# Mutating a helical minibinder against gamma-carboxymuconolactone decarboxylase

The starting design was a 72-residue minibinder that laid two helices across a mostly helical surface of its target, gamma-carboxymuconolactone decarboxylase. Every structure and every effect on binding described here is a computed prediction, and none was measured.

Target sequence: MRMLEEFFPEFTQKLDEIDQLYAEKRMIDEKTYQFICFALSIKARSKPCVLKHFKGALEAGATVKELSYIFALVMREAAGADDCWTHDVIGDWKEILKGNIFCSCEK

Starting binder sequence: GPEKEAAFEAEFEVLLDLQEEFFDYNDAAREARAQASGEDLEALRAEVRATQAGMFDDMMDSFGRLDEIVNS

Predicted starting complex, target first:
Amino acid sequence: MRMLEEFFPEFTQKLDEIDQLYAEKRMIDEKTYQFICFALSIKARSKPCVLKHFKGALEAGATVKELSYIFALVMREAAGADDCWTHDVIGDWKEILKGNIFCSCEK
Amino acid sequence: GPEKEAAFEAEFEVLLDLQEEFFDYNDAAREARAQASGEDLEALRAEVRATQAGMFDDMMDSFGRLDEIVNS
Repeated sequence: MRMLEEFFPEFTQKLDEIDQLYAEKRMIDEKTYQFICFALSIKARSKPCVLKHFKGALEAGATVKELSYIFALVMREAAGADDCWTHDVIGDWKEILKGNIFCSCEK
Repeated sequence: GPEKEAAFEAEFEVLLDLQEEFFDYNDAAREARAQASGEDLEALRAEVRATQAGMFDDMMDSFGRLDEIVNS
């Protein structure tokens, strides 16, 4: 059992209430939910959560190719945010798009 | 099966290590770009982009192997 459940149960209870609210007021399907959590876990650099949501997405019907797309978007946004790297990272792939798919910040 | 699960876990660790390397490189590159200017900055940006593209390809290759494992 996690340390918070033993020593700070009030916090754990609030987290459970939030989880219940999301389950009751679900506005997106499970696959989409898992993709978002997967992306957030990558950005947070949480290896256990990346694995958890990868598996959760597969269970919700996602393919590995779809997960690679989400992963690529996150890694690309991370690199682009650092240098507005969007069009150069894609190489000549639709260079004509000029960042209009991935990043609004131009060099 | 047990062999498939072990192969998946091993490859997933490869992916996660590549992800960490990419983020670490991005941090170092951001710091280096902040210290460069003029022609040196442009050369650095070109080098960084080439390196990041290679790292990106390595991560996508790992996804290819994960795809094979999952669908085997």

On the binder's first helix, F8 and F12 rested against the target's L51 and F54, while L15, Q19, F22 and F23 gathered around the target's F71 and M75. From the second helix, M59 reached those same two residues, and F63 settled among the target's F54, L67, S68 and F71.

Salt bridges bordered this oily patch. The binder's D17 and E20 paired with target K47, and its D27 with target R45. The binder's R30, R33, R45 and R49 met the target's acidic D82, D83 and D88. Note that each chain had an R45 of its own.

Each trial mutated the best design so far, called the parent sequence, and was compared with it.

1. Predicted status of L16V with D27L: affinity diminished versus the parent sequence. L16 had leaned on the target's K47 and V50, and D27 had formed a salt bridge with target R45. The variant could not be placed reliably on the target. Valine's shorter reach or the missing negative charge could each have been responsible, and neither mutation was kept.

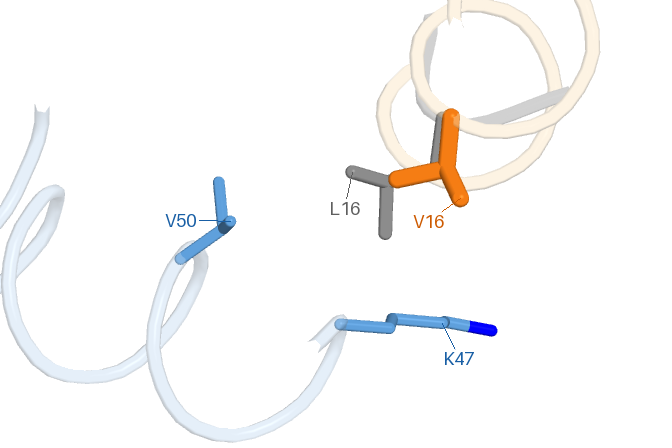
L16V beside target K47 and V50, with the old side chain in gray, the new one in orange and target residues in blue. Dashes in these pictures mark polar contacts in a single prediction; the discussion ignores those that don't recur across predictions.

2. The F22K substitution sharply reduced predicted affinity for the target. F22 had covered the target's M75 and A79, and with lysine there, no trustworthy binding arrangement emerged. A flexible, charged side chain was probably a poor replacement for a broad ring over two nonpolar residues, and F22 stayed.

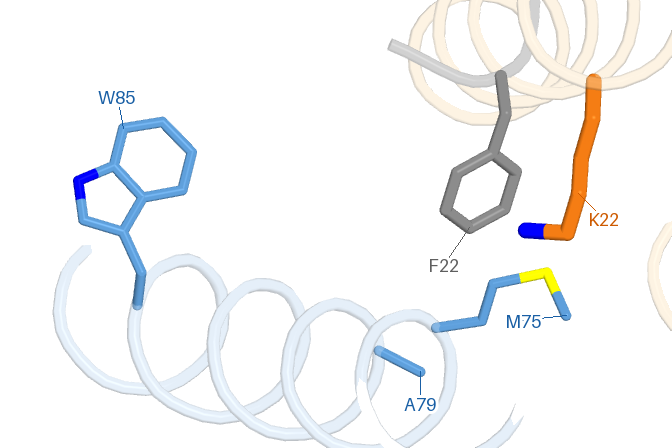
F22K with target M75, A79 and W85.

3. The F63I mutant was expected to bind far less avidly than the parent sequence. The phenylalanine had nestled among target F54, L67, S68 and F71, whereas the mutant's position on the target was uncertain. Isoleucine is also hydrophobic, but it is shorter and branches near the backbone, so this site seemed to depend on size and shape. The mutation was dropped.

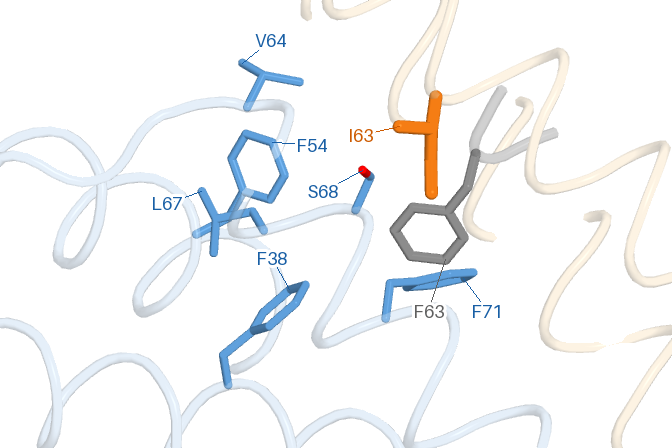
F63I among target F38, F54, V64, L67, S68 and F71.

4. R49T with Q52V likely made the binder neither tighter nor looser than the parent sequence. R49 had paired with target D88 but also sat near the positive target K107, while T49 only grazed target V89. Position 52 lost a faint contact with target A79, and binder R33 lost its hydrogen bond to the backbone of target D82. Removing an attraction and a repulsion together may have evened out. The parent sequence was retained.

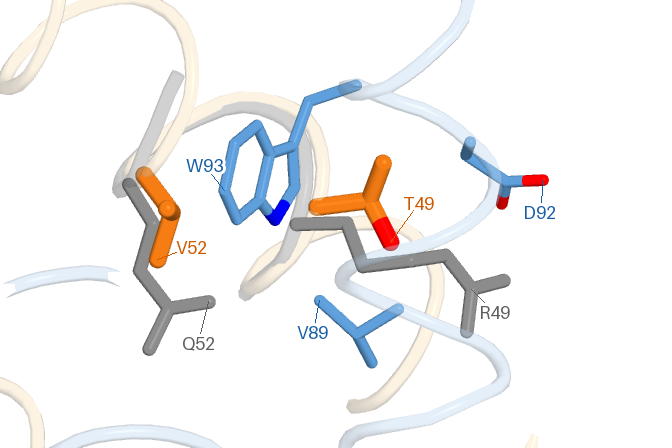
R49T and Q52V with target V89, D92 and W93, the old binder overlaid on the new pose.

5. The variant carrying F22L and D27T was predicted to lose a great deal of affinity. It gave up both the ring over target M75 and A79 and the charge that paired with target R45, and it had no convincing placement. Both positions had figured in earlier setbacks, so either mutation could have mattered. Both were discarded.

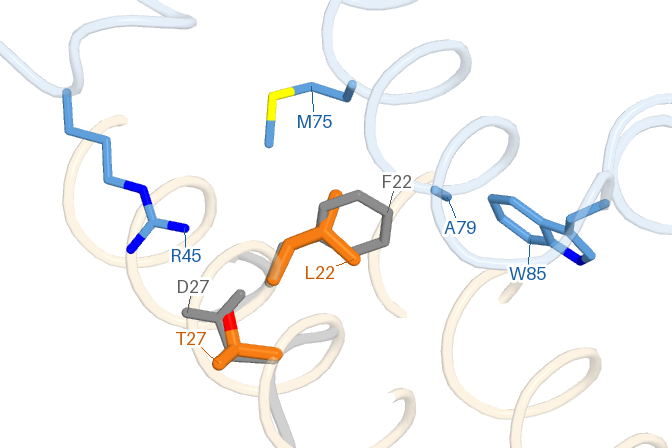
F22L and D27T with target R45, M75, A79 and W85, the variant overlaid on the earlier design's pose.

6. Predicted status of E20D with M59Q: affinity improved over the parent sequence. E20 had paired with target K47 alone, but the shorter D20 bridged to both R45 and K47 of the target. Q59 kept methionine's contact with target F71 and let go of target M75. Elsewhere, binder V70 reached target L58, and binder F22 slipped off target A79. An acid serving two positive side chains is a plausible source of the gain, although neither mutation was tested alone. Both entered the parent sequence.

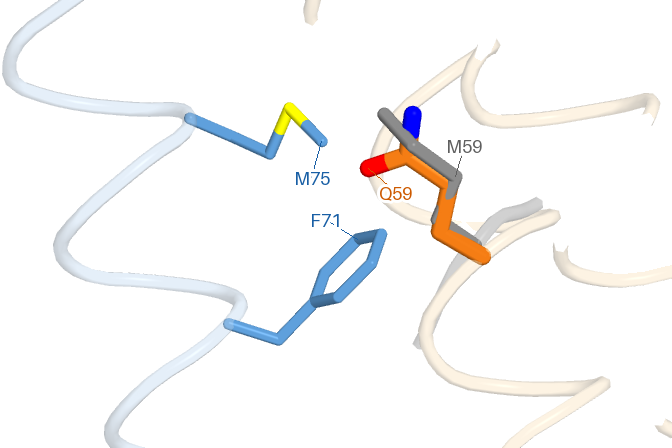
M59Q with target F71 and M75.

7. The R33Q substitution reduced modelled affinity for the target. R33 had lain against target D83, formed a salt bridge with it and donated a hydrogen bond to the backbone of target D82. Glutamine made no lasting contact, presumably lacking the length and charge to engage this acidic patch. Arginine stayed.

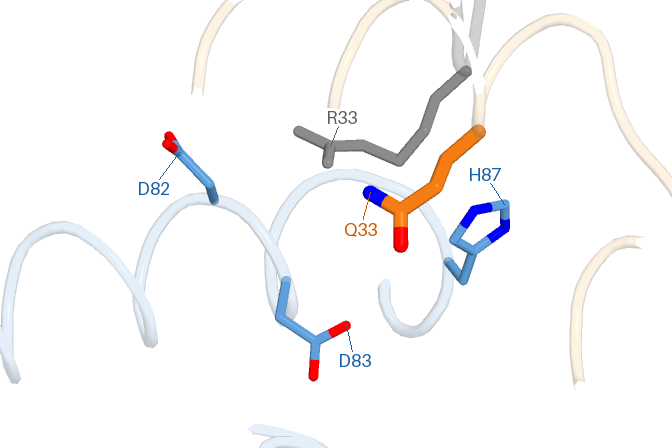
R33Q with target D82, D83 and H87.

8. The Q52H mutant was expected to bind more avidly than the parent sequence. Glutamine had only brushed target A79, whereas histidine rested against it. Binder M60 also gained contact with target S68, though binder D17 lost its salt bridge to target K47. A flat, compact ring may have covered the small alanine better than a flexible amide did. Q52H was carried forward.

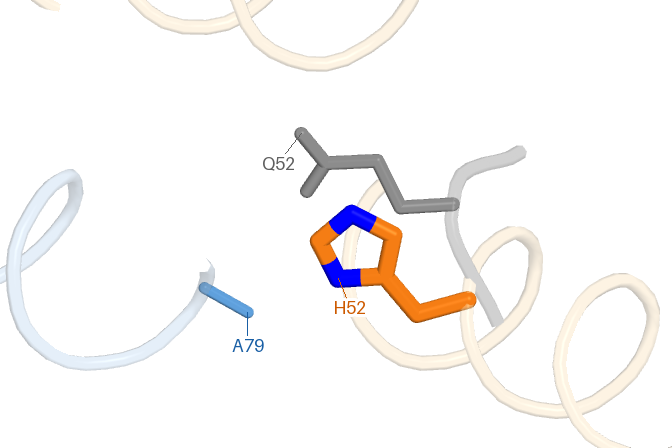
Q52H beside target A79.

9. A53S likely left binding neither tighter nor looser than in the parent sequence. Neither alanine nor serine touched the target consistently, so the added hydroxyl apparently had nothing to engage across the interface. The parent sequence did not change.

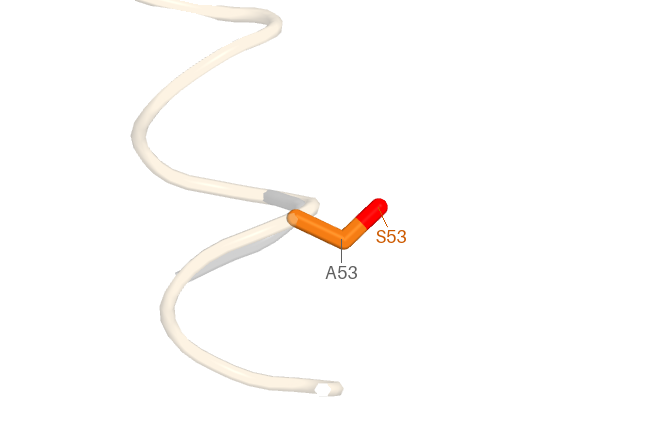
A53S, with no target residue near enough to draw.

10. The R33M variant was predicted to lose affinity. Methionine found no stable contact to replace arginine's salt bridge with target D83. Binder R45 also lost its bridge to that aspartate, and the binder's Q19 and M60 came away from target M75 and A72, respectively. A long side chain without a charge seemed insufficient here, and the mutation was set aside.

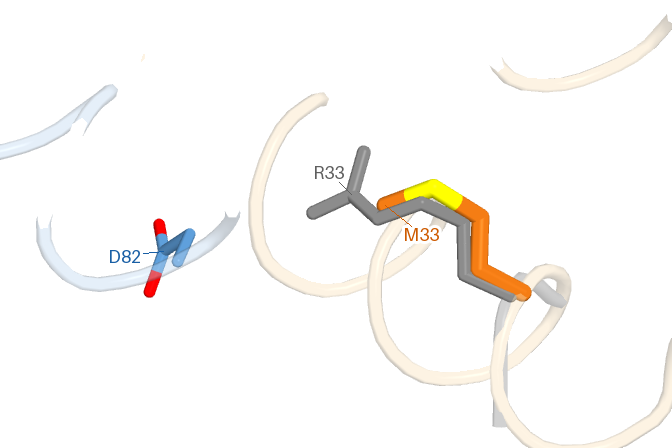
R33M with target D82, the old binder overlaid on the new pose.

11. Predicted status of D17R: affinity about the same as in the parent sequence. By this point D17 only skimmed target K47, and arginine made no persistent contact. Reversing a charge near a lysine might sound costly, but this position was probably contributing little. D17 remained.

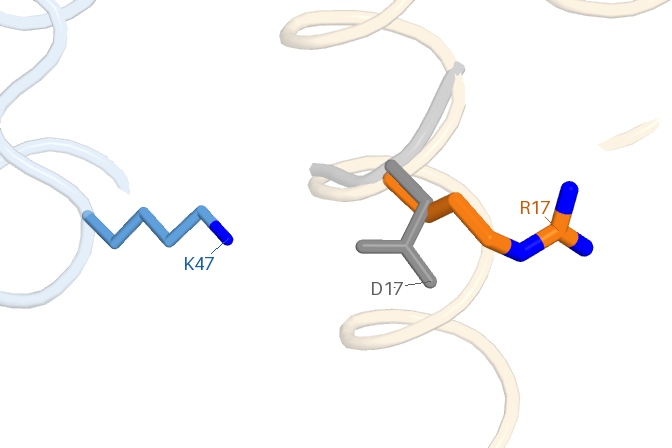
D17R near target K47.

12. The F22V and A34W substitutions greatly reduced predicted affinity. F22 had lain against target M75, A34 had made glancing contact with target I90, and the variant could not be positioned with confidence. Losing the ring at 22 would fit trials 2 and 5, although a bulky tryptophan might have caused crowding too. Neither mutation was adopted.

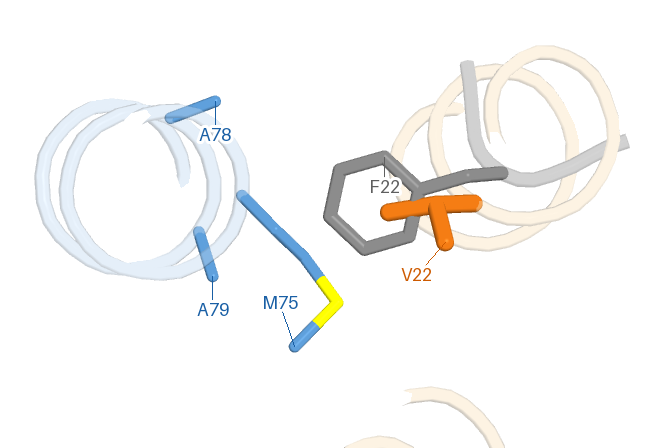
F22V with target M75, A78 and A79.

13. The mutant with F23Y and R49S was expected to bind far less avidly than the parent sequence. F23 had contacted target I42, K43, R45 and M75. Tyrosine stayed against the last two and hydrogen bonded to the backbone of target I42, while binder Q19 lost its contact with that isoleucine. S49 gave up only a marginal contact with target D83. Since position 49 had tolerated threonine, the cost of accommodating tyrosine's hydroxyl is a reasonable but unproven suspect. The pair was rejected.

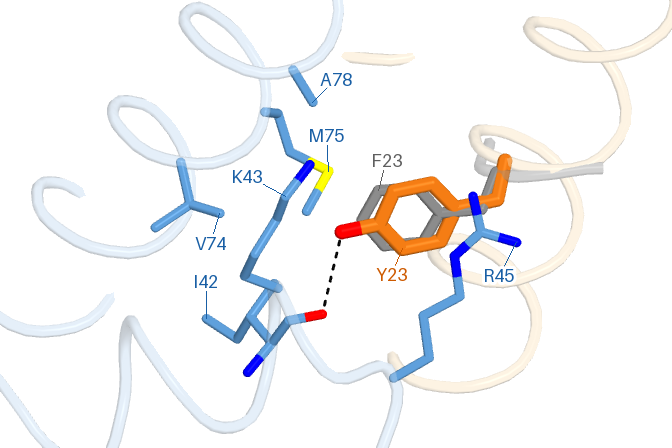
F23Y among target I42, K43, R45, V74, M75 and A78.

14. Q19M with A53S likely made a tighter binder than the parent sequence. Q19 had touched target I42, F71 and M75, and methionine kept the first two while exchanging the third for target R45. Binder D17 regained its salt bridge with target K47, and S53 again had no regular partner. Because A53S alone had been neutral, Q19M was the probable cause, perhaps by replacing a polar amide in largely nonpolar surroundings. Both mutations joined the parent sequence.

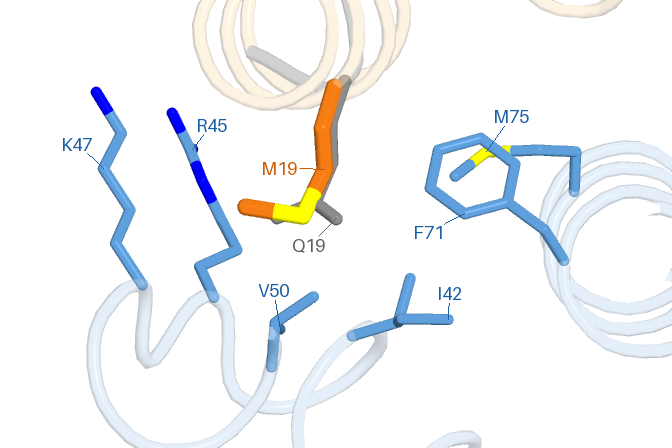
Q19M among target I42, R45, K47, V50, F71 and M75.

15. The variant carrying F63I and L66K was predicted to lose much of its affinity. F63 had filled the site lined by target F54, L67, S68 and F71, and L66 had lightly touched target F54 and V64. No dependable placement was found. F63I alone had done similar damage in trial 3, so the lysine's share was unclear. Both were dropped.

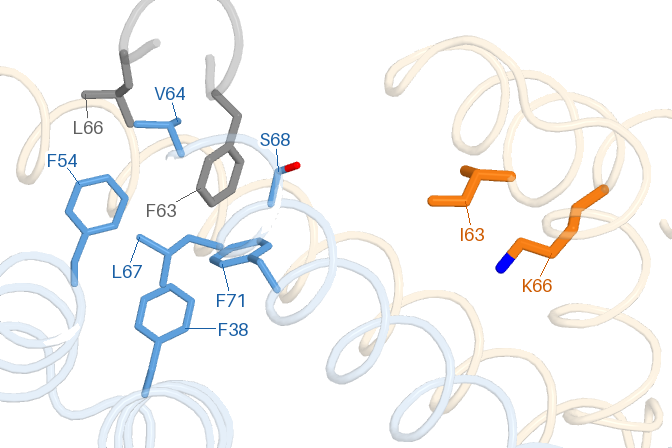
F63I and L66K with target F38, F54, V64, L67, S68 and F71, the variant overlaid on the earlier design's pose.

16. The R33K substitution sharply reduced computed affinity. In this parent sequence, R33 only grazed target D82, D83 and T86, while lysine formed a salt bridge with target D83 and binder F22 gained target A78. Farther away, however, the binder's M19 and D20 lost their hold on target R45, and its F23 left target K43. The local contacts did not explain so large a drop, though the distant losses may have contributed. R33 was kept.

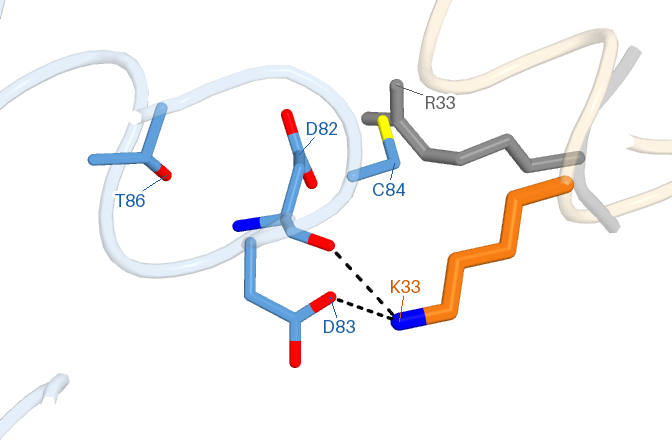
R33K with target D82, D83, C84 and T86.

17. The mutant with L15M and F63Y was expected to bind less avidly than the parent sequence. M15 still met target F71, and Y63 kept all of phenylalanine's neighbors. Binder F22 gained target A78, but binder F23 lost target M75 and binder V70 lost target L58. A hydroxyl in a mostly oily site or a more flexible side chain at 15 could have disturbed the fit. Neither was retained.

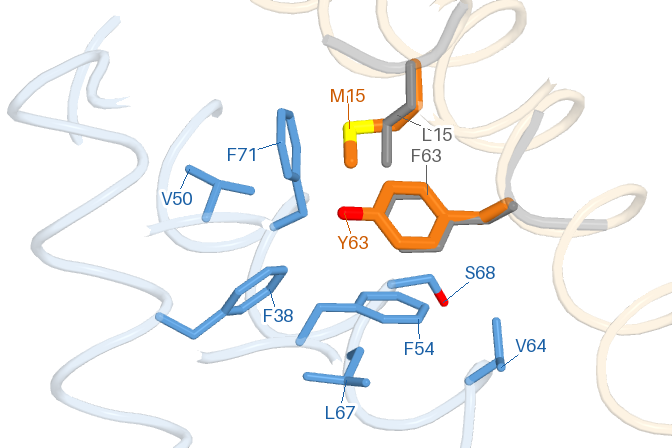
F63Y and L15M with target F38, V50, F54, V64, L67, S68 and F71.

18. R45Q likely made the binder neither tighter nor looser than the parent sequence. The binder's arginine had paired with target D83, whereas glutamine hydrogen bonded to target T86, and binder L41 picked up target I90. The new contacts may have offset the lost salt bridge. The parent sequence stood.

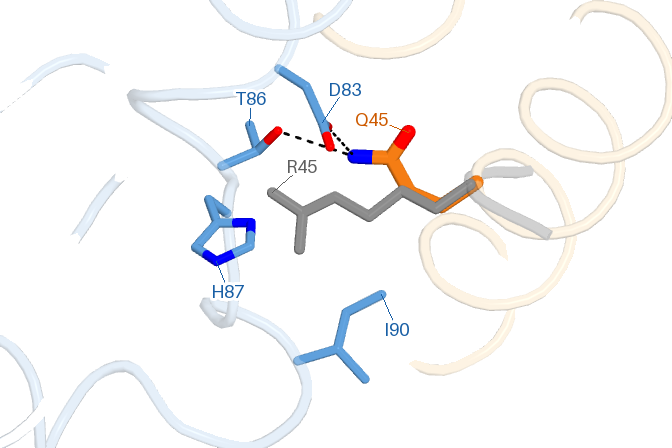
The binder's R45Q with target D83, T86, H87 and I90.

19. The variant carrying F23W and V70L was predicted to keep roughly the affinity of the parent sequence. Tryptophan held phenylalanine's contacts, added target A78 and hydrogen bonded to the backbone of target I42. Position 70 traded target L58 and V64 for target F54. Binder M19 gained target V50, and the binder's N26 and R30 made new contacts with target D82, but its D20 and D24 lost their salt bridges to target R45. Gains and losses apparently balanced, and the mutations were not carried forward.

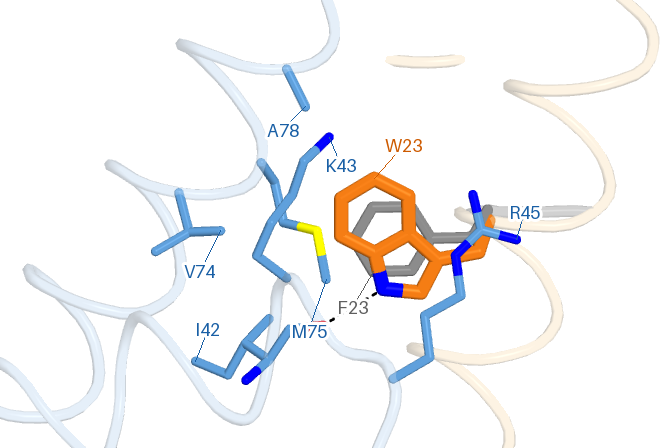
F23W among target I42, K43, R45, V74, M75 and A78.

The best design overall came from trial 14. It carried Q19M, E20D, Q52H, A53S and M59Q, had a confidently modelled interface, and was predicted to bind far better than the starting design.

Final binder sequence: GPEKEAAFEAEFEVLLDLMDEFFDYNDAAREARAQASGEDLEALRAEVRATHSGMFDDQMDSFGRLDEIVNS

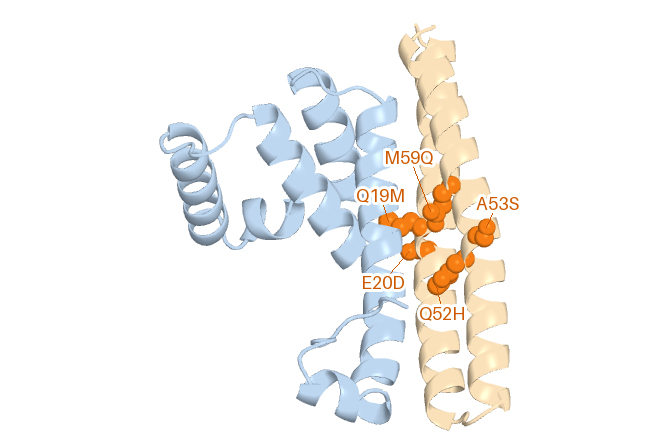
The whole final complex, with the target in pale blue, the binder in pale orange and the side chains that differ from the start as orange spheres.

For this target, the predictions favored a hydrophobic center built on aromatic rings: binder F22 against target M75, binder F23 among target I42, K43, R45 and M75, and binder F63 between target F54 and F71. The binder's F8 and F12 extended that surface over target L51 and F54, but were never varied. Around the rings, the favored design placed methionine at 19 against target I42 and F71, histidine at 52 over target A79, and glutamine at 59 beside target F71.

At the edges, the predictions favored complementary charge. The binder's acidic D17, D20 and D24 faced the target's R45 and K47, with D20 reaching both, and binder arginines faced the target's D82 and D83. Position 33 preferred arginine to every alternative tried, including lysine, whereas binder positions 17, 45, 49 and 53 showed room for change.

The predictions argued most strongly against taking the ring away from binder position 22 or 63. Variants with tyrosine at 23 or 63 also fared worse, though always alongside another mutation, while one with tryptophan at 23 held level. Here, even a chemically similar replacement could cost predicted affinity, and an added contact was no guarantee of a gain.